# A nanobody against a helical surface of a DUF739 family protein

A tyrosine on one of the target's helices sat where the nanobody's CDR1 and CDR2 met, touched by both loops. The target was a DUF739 family protein, possibly a single domain of it, and the binder was a 122-residue VHH. Every structure and every verdict on binding here came from computation rather than experiment.

Target sequence: MVQDMEFNYAQLRGFIIEHFGNIRNFSKFLGIGTTAVYERLGNKVPFTQREIDKVANQAIDRPLTADEVSALFFTHKVRKTV

Starting nanobody: QVQLVESGGGLVQAGGSLRLSCAASGSGFRILEMGWYRQAPGKQRELVAVIFSDGYPYYADSVEGRSTISSDNAKNTVYLQLSSLKPEDTAVYYCNAQVQWLEDPDDEGDYWGQGTQVTVSS

Predicted structure:
């Protein structure tokens, strides 16, 4: 049985709008292009550990908790088993 | 450059509905996201809704359940359907678009419409 480890980024999308205003500002914060951000949100390319760490420690004026990081980056999509 | 053309504002009775439209004119760019903000007299401008270029919507709490944002990417157009309108929804509604220029993808822009008045009467 093949397990599909795709992530649900709904909470990250909200976080981006709330704290950065738009994808453009978030992409500049990460140091990657807007296309690269959309590739990550669409599960085509994973977020790197550096990118996740940057969000966790620098996106707002406090470090995110482990639960917050998990919610933003590691929420799994609900998938029907084949 | 990019010009945003808004339509659909006006006077409506409480409980009614309106559909706002915003088309981005010009060429040589792609839309990264589009959205609607509003500003009531004496208040700060607030987010209403955003649609990402992949069609994913995000709504402010104040309009969740009473609004639907959608897009027609072929026409670079975003729509906001407002329903169950209340007098407190009275505001100038502004369209926003974030764009990326095809000739230079690192060249990105933030554009705003002139605003369209929505007035909800009892």
């Amino acid at each position: 049985m093949v397990q599909d480890m795709e992530f649900n980024y709904a909470q990250l999308r909200g976080f981006i709008i709330e704290h950065f205003g738009n994808i453009r500002n978030f992409s500049k914060f990460l140091g990657i292009g807007t296309t690269a951000v959309y590739e990550r949100l669409g599960n085509k390319v994973p977020f790197t550990q550096r990118e996740i760490d940057k969000v966790a420690n620098q996106a707002i004026d406090r470090p995110l908790t482990a639960d917050e990081v998990s919610a933003l980056f590691f929420t799994h999509k609900v998938r029907k088993t084949v | 450059q990019v010009q945003l053309v808004e339509s659909g504002g006006g006077l409506v009775q409480a409980g009614g509905s309106l559909r706002l439209s915003c088309a981005a004119s010009g060429s040589g760019f792609r839309i990264l996201e589009m959205g609607w903000y509003r500003q009531a007299p004496g208040k700060q401008r607030e987010l209403v809704a955003v649609i990402f270029s992949d069609g994913y919507p995000y709504y402010a709490d104040s309009v969740e359940g009473r609004s639907t944002i959608s897009s027609d990417n072929a026409k670079n157009t975003v729509y906001l359907q407002l329903s169950s309108l209340k007098p407190e929804d009275t505001a100038v509604y502004y369209c926003n678009a974030q764009v990326q220029w095809l000739e230079d993808p690192d060249d990105e822009g933030d554009y705003w419409g002139q605003g369209t008045q929505v007035t909800v009467s009892s």

Numbering runs sequentially along each chain, with no antibody scheme applied. The tyrosine was the target's Tyr38. In the starting model, CDR2 also lay across the target's Arg13 and Ile17, CDR1 reached its Asn22, Ile23 and Thr34, and CDR3 met its Asn22, Arg24 and Thr34. Each candidate was built on the working design, the best so far, and compared with it.

## The CDR2 face and the CDR1 edge

The first candidate carried Y56D, and its predicted binding worsened. The binder's Tyr56, in CDR2, had rested against the target's Ala10 and Arg13. Aspartate kept the Arg13 contact and added a salt bridge to it, but no longer reached Ala10. Elsewhere, the binder's Glu33 gained a hydrogen bond to the target's Tyr38, while its Ser53 and Asp54 lost contacts with that tyrosine and its Tyr58 came away from the target's Ile17. The new ion pair apparently did not pay for a looser CDR2.

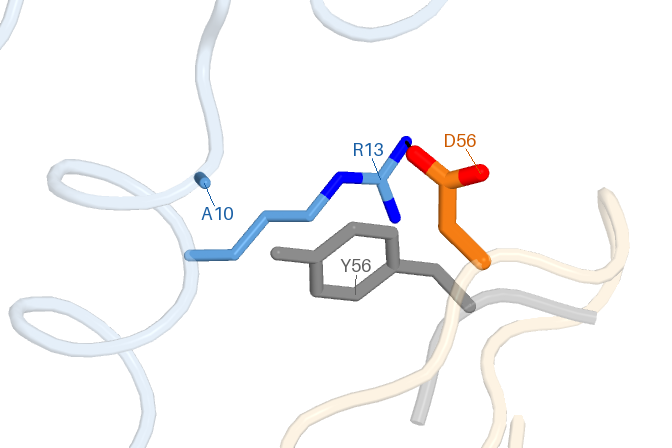
Y56D beside the target's Ala10 and Arg13, with the old side chain in gray, the new one in orange and target residues in blue. Throughout, dashed lines are the polar contacts of just the one model drawn; the text counts only contacts that most of the models share.

Swapping in E33L, D54Y, Y58F and G109F together gave a far weaker predicted binder, which could not be placed reliably on the target. The replacements removed the groups behind Glu33's hydrogen bond to the target's Ile23 backbone, Asp54's salt bridge to its Arg13 and Tyr58's hydrogen bond to its Glu18. They also put a ring at CDR3's Gly109, which had only grazed the target's Arg24. No single replacement could be blamed from this candidate.

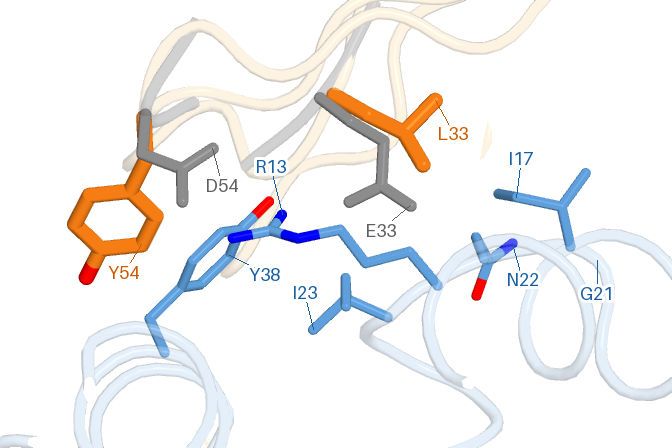
D54Y and E33L laid onto the earlier design's pose, near the target's Arg13, Asn22, Ile23 and Tyr38.

When E33Q was introduced, predicted binding improved. Like the glutamate, Gln33 in CDR1 lay against the target's Asn22 and hydrogen-bonded to its Ile23 backbone, although it no longer packed against Ile23. The binder's Ser53 settled against the target's Tyr38, and its Gln98 lost a hydrogen bond to the target's Arg24. A neutral amide probably suited this spot because it can bond to backbone without the cost of stripping water from a charge. This candidate became the working design.

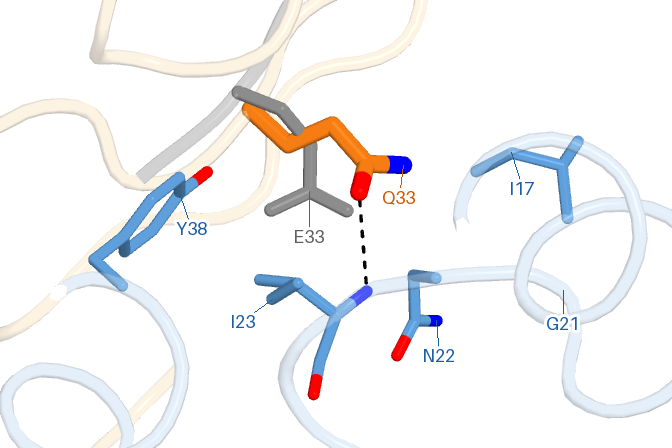
E33Q beside the target's Gly21, Asn22 and Ile23.

## The polar contacts and the rim

E108Q was likely neutral for binding, by the prediction. In the working design, CDR3's Glu108 lay along the target's Arg24 and formed a salt bridge with it. Glutamine kept the packing and gave up the ion pair, which suggested that this charge contributed little, as is common where water competes for both partners. Glu108 stayed.

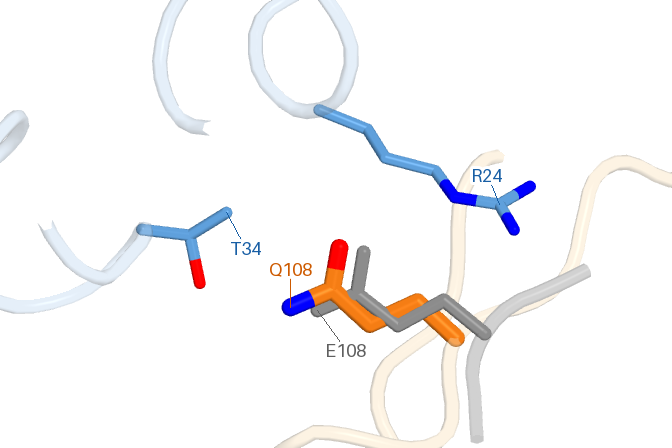
E108Q with the target's Arg24 and Thr34.

In the presence of Y56N, modelled binding appeared essentially unaffected. Asn56 still touched the target's Arg13 but fell short of its Ala10, and the binder's Ser53 lost its packing against the target's Tyr38. Neither the ring nor the Ala10 contact seemed necessary. The earlier aspartate may therefore have suffered from its charge, perhaps through repulsion by the binder's nearby Asp54, though it was tried on a slightly different background.

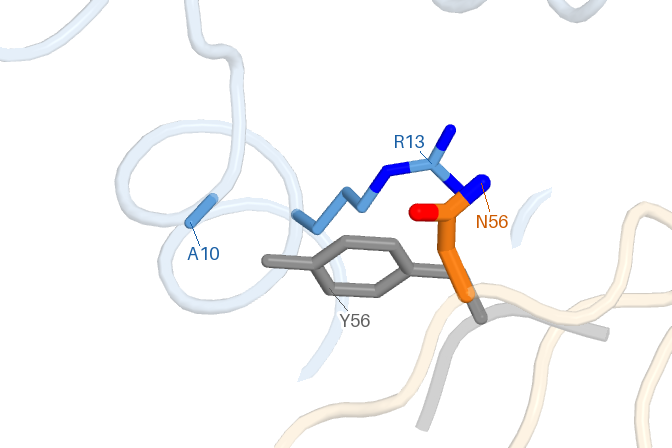
Y56N with the target's Ala10 and Arg13.

Next came Y56W, and predicted binding held about level. Tryptophan covered the target's Ala10 and Arg13 much as tyrosine had, and its larger ring found no new partner. Position 56 looked like a rim position that accepted neutral side chains of quite different sizes. The working design kept Tyr56.

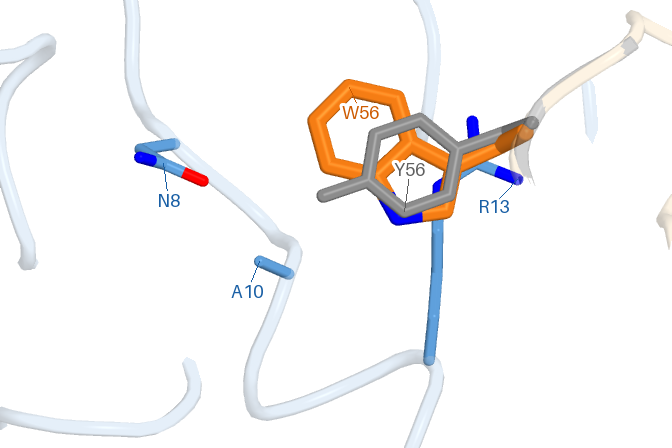
Y56W with the target's Asn8, Ala10 and Arg13.

Swapping in Q33S left a weaker predicted binder. Gln33 had reached the target's Asn22 and the backbone of its Ile23, whereas serine did neither and merely brushed its Tyr38. The binder's Ser53 also lost its packing against that tyrosine. Being neutral and polar was evidently not enough at position 33, where the side chain seemed to need the length to reach the target's backbone.

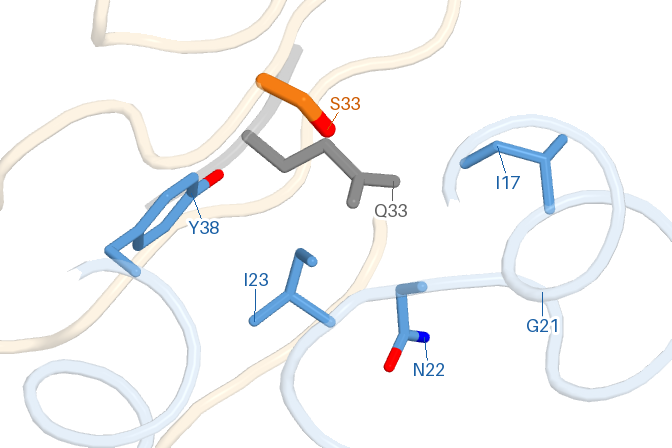
Q33S with the target's Asn22, Ile23 and Tyr38.

With E108D introduced, binding was expected to stay about the same. The shorter acid still lay against the target's Arg24, but its salt bridge moved from that arginine to the target's Lys28. Since the ion pair could be removed or redirected with little effect, the contact shared by all three side chains, the packing against Arg24, may have been all this position offered. The replacement was not kept.

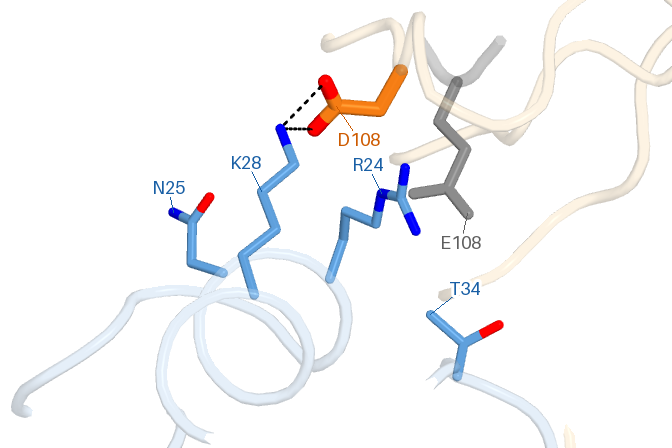
E108D with the target's Arg24, Lys28 and Thr34.

## CDR2 against the arginine helix

D54Y, now on its own, was predicted to be severely detrimental, and no dependable complex emerged. The binder's Asp54 had formed a salt bridge with the target's Arg13 while lying against its Tyr38. Tyrosine removed the charge and added considerable bulk, and either might have unseated the loop. This replacement alone could have accounted for the collapse of the second candidate, though that did not clear its companions.

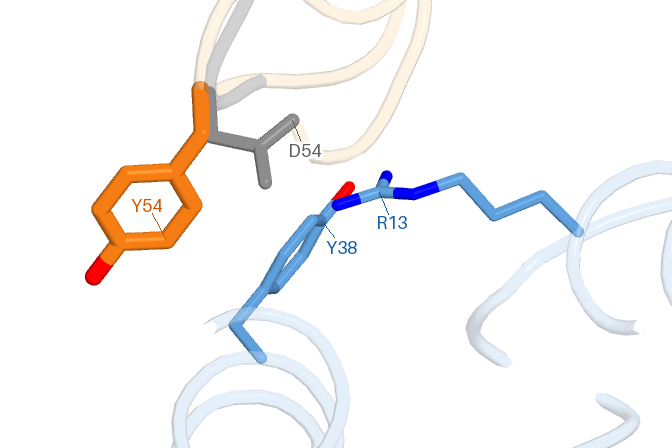
D54Y laid onto the earlier design's pose, with the target's Arg13 and Tyr38.

In the presence of F52I, D54N, Y56R and Y58W, predicted binding appeared greatly diminished, again without a trustworthy pose. The binder's Phe52 had nestled among the target's Arg13, Ile17, Ile23 and Tyr38, and its Tyr58 had covered the target's Gly14 and Ile17. This candidate shrank the first ring, enlarged the second, neutralized Asp54 and put a positive charge at position 56, next to the target's Arg13. Each was a plausible liability, but their effects could not be separated.

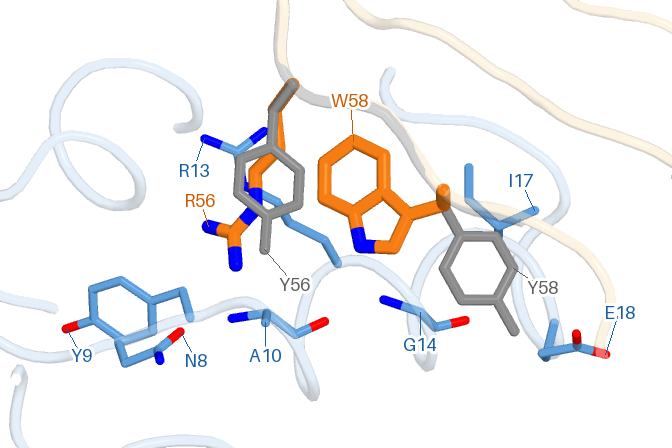
Y56R and Y58W laid onto the earlier design's pose, with the target's Ala10, Arg13, Gly14, Ile17 and Glu18.

## CDR3 and the flanks of CDR2

The next replacement was Q98A, and predicted binding improved. Gln98 in CDR3 had both touched and hydrogen-bonded to the target's Asn22, and alanine kept only the touch. The binder's Asp106 gained a backbone hydrogen bond to the target's Lys28, while its Ser53 and Glu108 lost their packing against the target's Tyr38 and Arg24, respectively. These contacts did not clearly explain the gain, although a smaller side chain may have let CDR3 settle differently. Ala98 joined Gln33 in the working design.

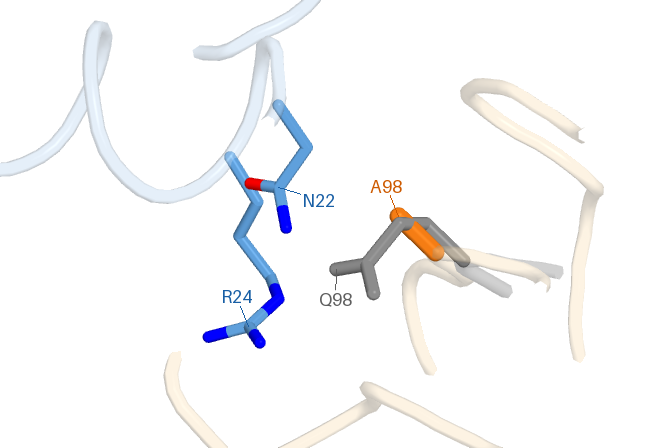
Q98A with the target's Asn22 and Arg24.

Swapping in S53K produced a weaker predicted binder. Ser53 in CDR2 had been hydrogen-bonded to the target's Tyr38 through both backbone and side chain. Lysine kept the backbone bond and exchanged the other for packing against the tyrosine, and the bond from the binder's Asp106 to the target's Lys28 disappeared. In this setting the exchange seemed a poor one, and Ser53 was retained.

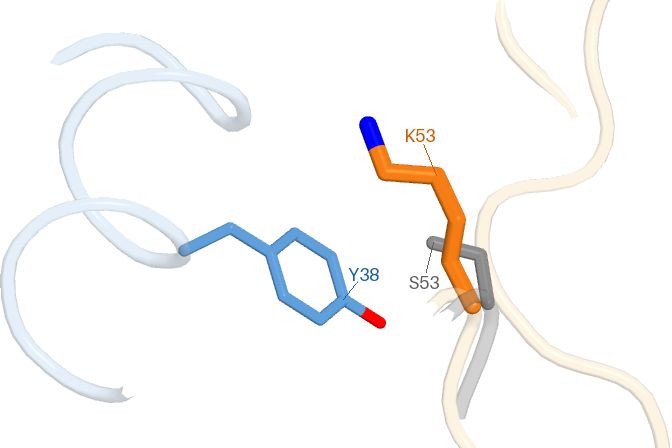
S53K with the target's Tyr38.

When R30Y, S53K, Y56L and Y58L were introduced together, predicted binding improved. Tyr30 in CDR1 only skimmed the target's Thr34 and Thr35, where arginine had skimmed Thr35. Lys53 made the same Tyr38 contacts as in the previous candidate, and the Asp106 bond to the target's Lys28 was again lost. Leu56 kept contact with the target's Arg13 but not its Ala10. Leu58 still covered the target's Gly14 and Ile17, without the hydrogen bond to its Glu18.

Leucine may have fitted that nonpolar stretch of helix well, and losing Arg30 may have helped against a site rich in basic residues, but no replacement could be credited individually. Since S53K alone had been unfavorable, its companions either outweighed it or changed its effect. All four were carried forward.

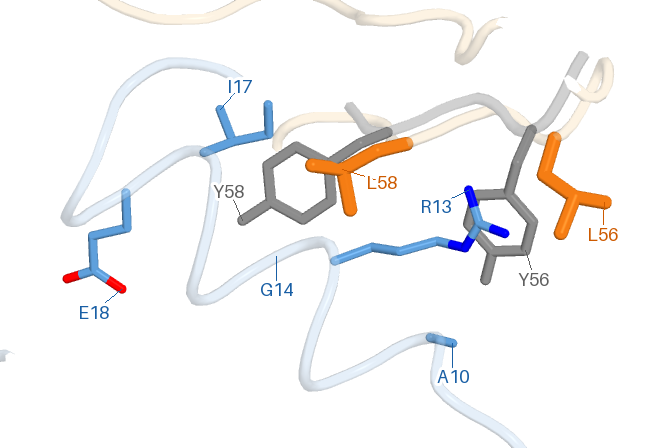
Y58L and Y56L with the target's Ala10, Arg13, Gly14, Ile17 and Glu18.

D110G was likely detrimental to binding, according to the model. CDR3's Asp110 had made only a glancing contact with the target's Asn22, and glycine made no consistent contact at all. So small a change hardly explained the result. Glycine may have loosened the loop, or the lost negative charge may have mattered at a distance. Asp110 stayed.

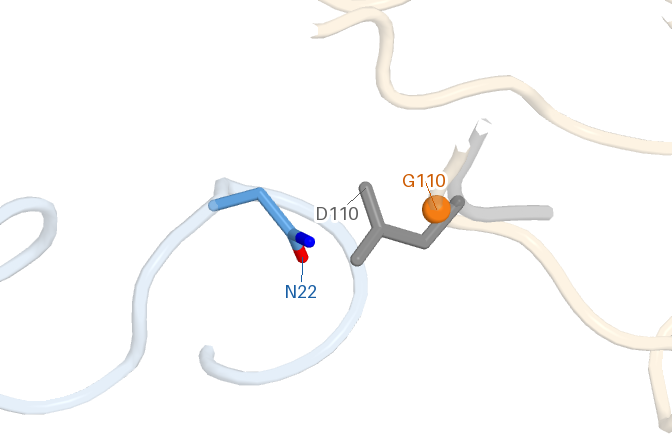
D110G with the target's Asn22.

## The center of the site and its surroundings

In the presence of F52R, predicted binding appeared drastically reduced, and the nanobody had no reliable placement. Phe52 had occupied the largely nonpolar hollow formed by the target's Ile17, Ile23, Tyr38 and the side chain of Arg13. Arginine would have brought a positive charge into that hollow, beside another arginine, which probably explained the loss.

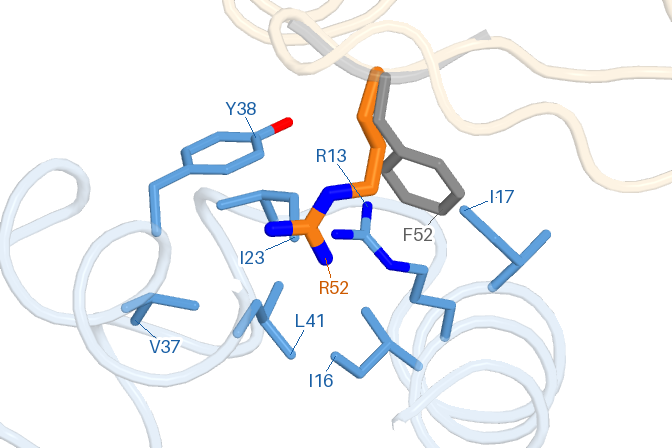
F52R laid onto the earlier design's pose, among the target's Arg13, Ile17, Ile23 and Tyr38.

Another candidate combined L32K, K53R, L56E and D106E, and predicted binding worsened sharply, leaving no credible pose. The binder's Leu32 had lain against the target's Arg24 and Thr34, with a backbone hydrogen bond to its Tyr38. The binder's Lys53, Leu56 and Asp106 had contacted the target's Tyr38, Arg13 and Arg24, respectively. A lysine beside Arg24 was one suspect, and the acid at position 56 recalled Y56D, but neither was isolated here.

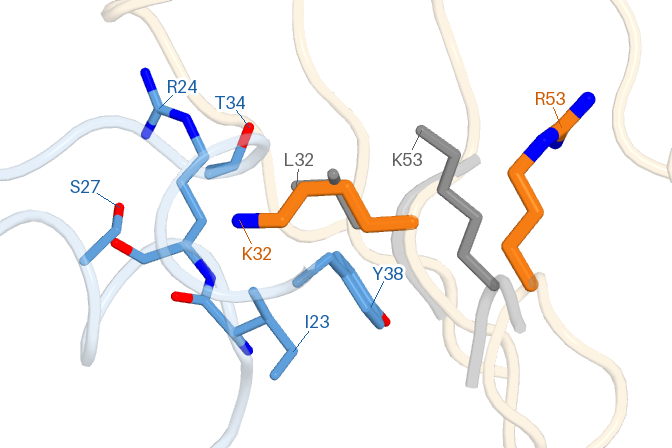
L32K and K53R laid onto the earlier design's pose, with the target's Arg24, Thr34 and Tyr38.

Swapping in D54H gave a much weaker predicted binder, with no well-defined complex. Histidine is smaller than tyrosine, but it is still a ring and could not reproduce Asp54's salt bridge to the target's Arg13. Both single replacements thus pointed to a need for a compact acid between the target's Arg13 and Tyr38, without distinguishing charge from shape.

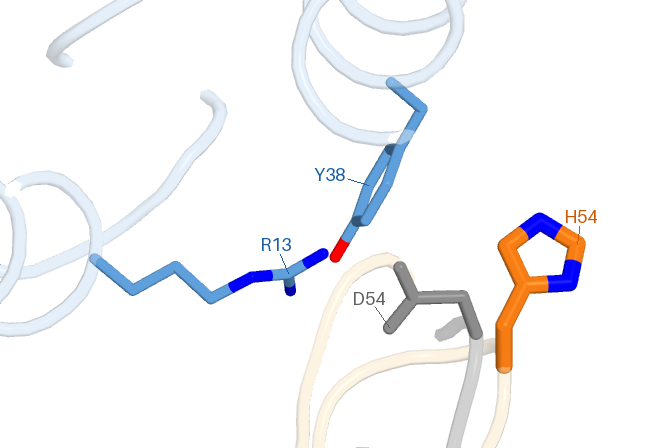
D54H laid onto the earlier design's pose, with the target's Arg13 and Tyr38.

With Y30R, Q33D, D54E and Q100E introduced, binding was expected to weaken greatly, and the pose was unresolved. Position 30 had been only marginally in contact. Gln33, by now hydrogen-bonded to the backbone of the target's Gly21 and Ile23, became shorter and charged. Gln100 in CDR3, bonded to the target's Thr34, also became an acid, and position 54 kept its charge but grew longer. Preserving that charge did not rescue this combination, though glutamate itself could not be singled out.

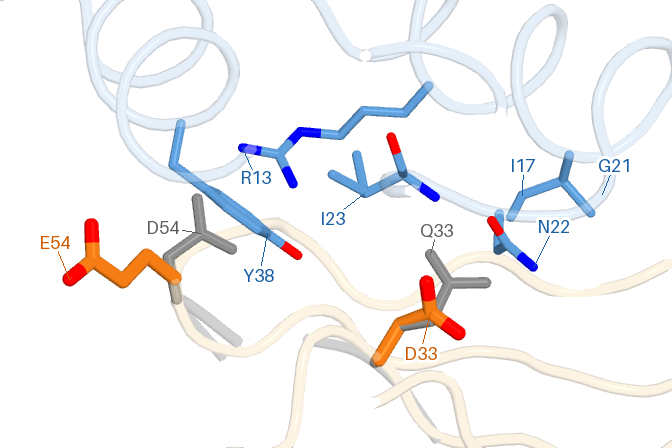
Q33D and D54E laid onto the earlier design's pose, with the target's Arg13, Gly21, Ile23 and Tyr38.

## The whole interface

The best design overall carried R30Y, E33Q, S53K, Y56L, Y58L and Q98A. It was predicted to bind far better than the starting nanobody, with a confidently modelled interface.

Final nanobody: QVQLVESGGGLVQAGGSLRLSCAASGSGFYILQMGWYRQAPGKQRELVAVIFKDGLPLYADSVEGRSTISSDNAKNTVYLQLSSLKPEDTAVYYCNAAVQWLEDPDDEGDYWGQGTQVTVSS

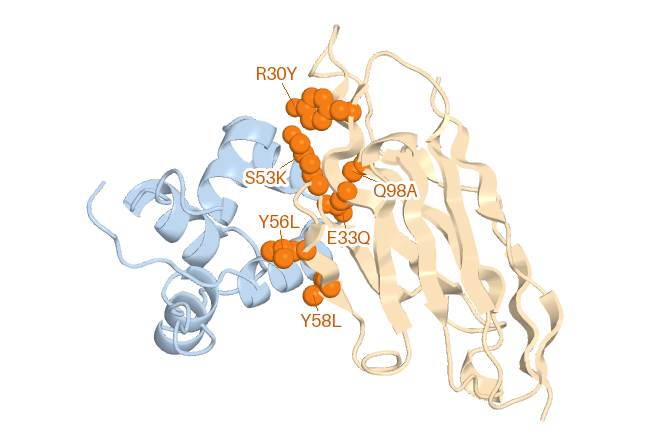
The final complex, with the target in pale blue, the binder in pale orange and side chains that differ from the start as orange spheres.

The predictions favored a binder built around Phe52, in the hollow between the target's Arg13, Ile17, Ile23 and Tyr38, and Asp54, paired with that arginine. Nonpolar side chains at binder positions 47, 50 and 58 covered the target's Ile17, although the first two were never varied. Position 33 did best with glutamine, neutral and long enough to reach the target's backbone, and position 98 did better with alanine than glutamine.

Backbone hydrogen bonds tied binder positions 32 and 53 to the target's Tyr38, and CDR3's Pro105, Asp106 and Asp107 to its Arg24, while the binder's Gln100 bonded to the target's Thr34. Position 56 accepted a range of neutral side chains, and position 108 did not need its charge.

The models argued against a positive charge at 52, a ring at 54, a short side chain at 33, aspartate at 56 and glycine at 110, and they supported lysine at 53 only alongside its companion replacements. On this target, they favored preserving the central packing and the Asp54 salt bridge over adding ion pairs at the rim.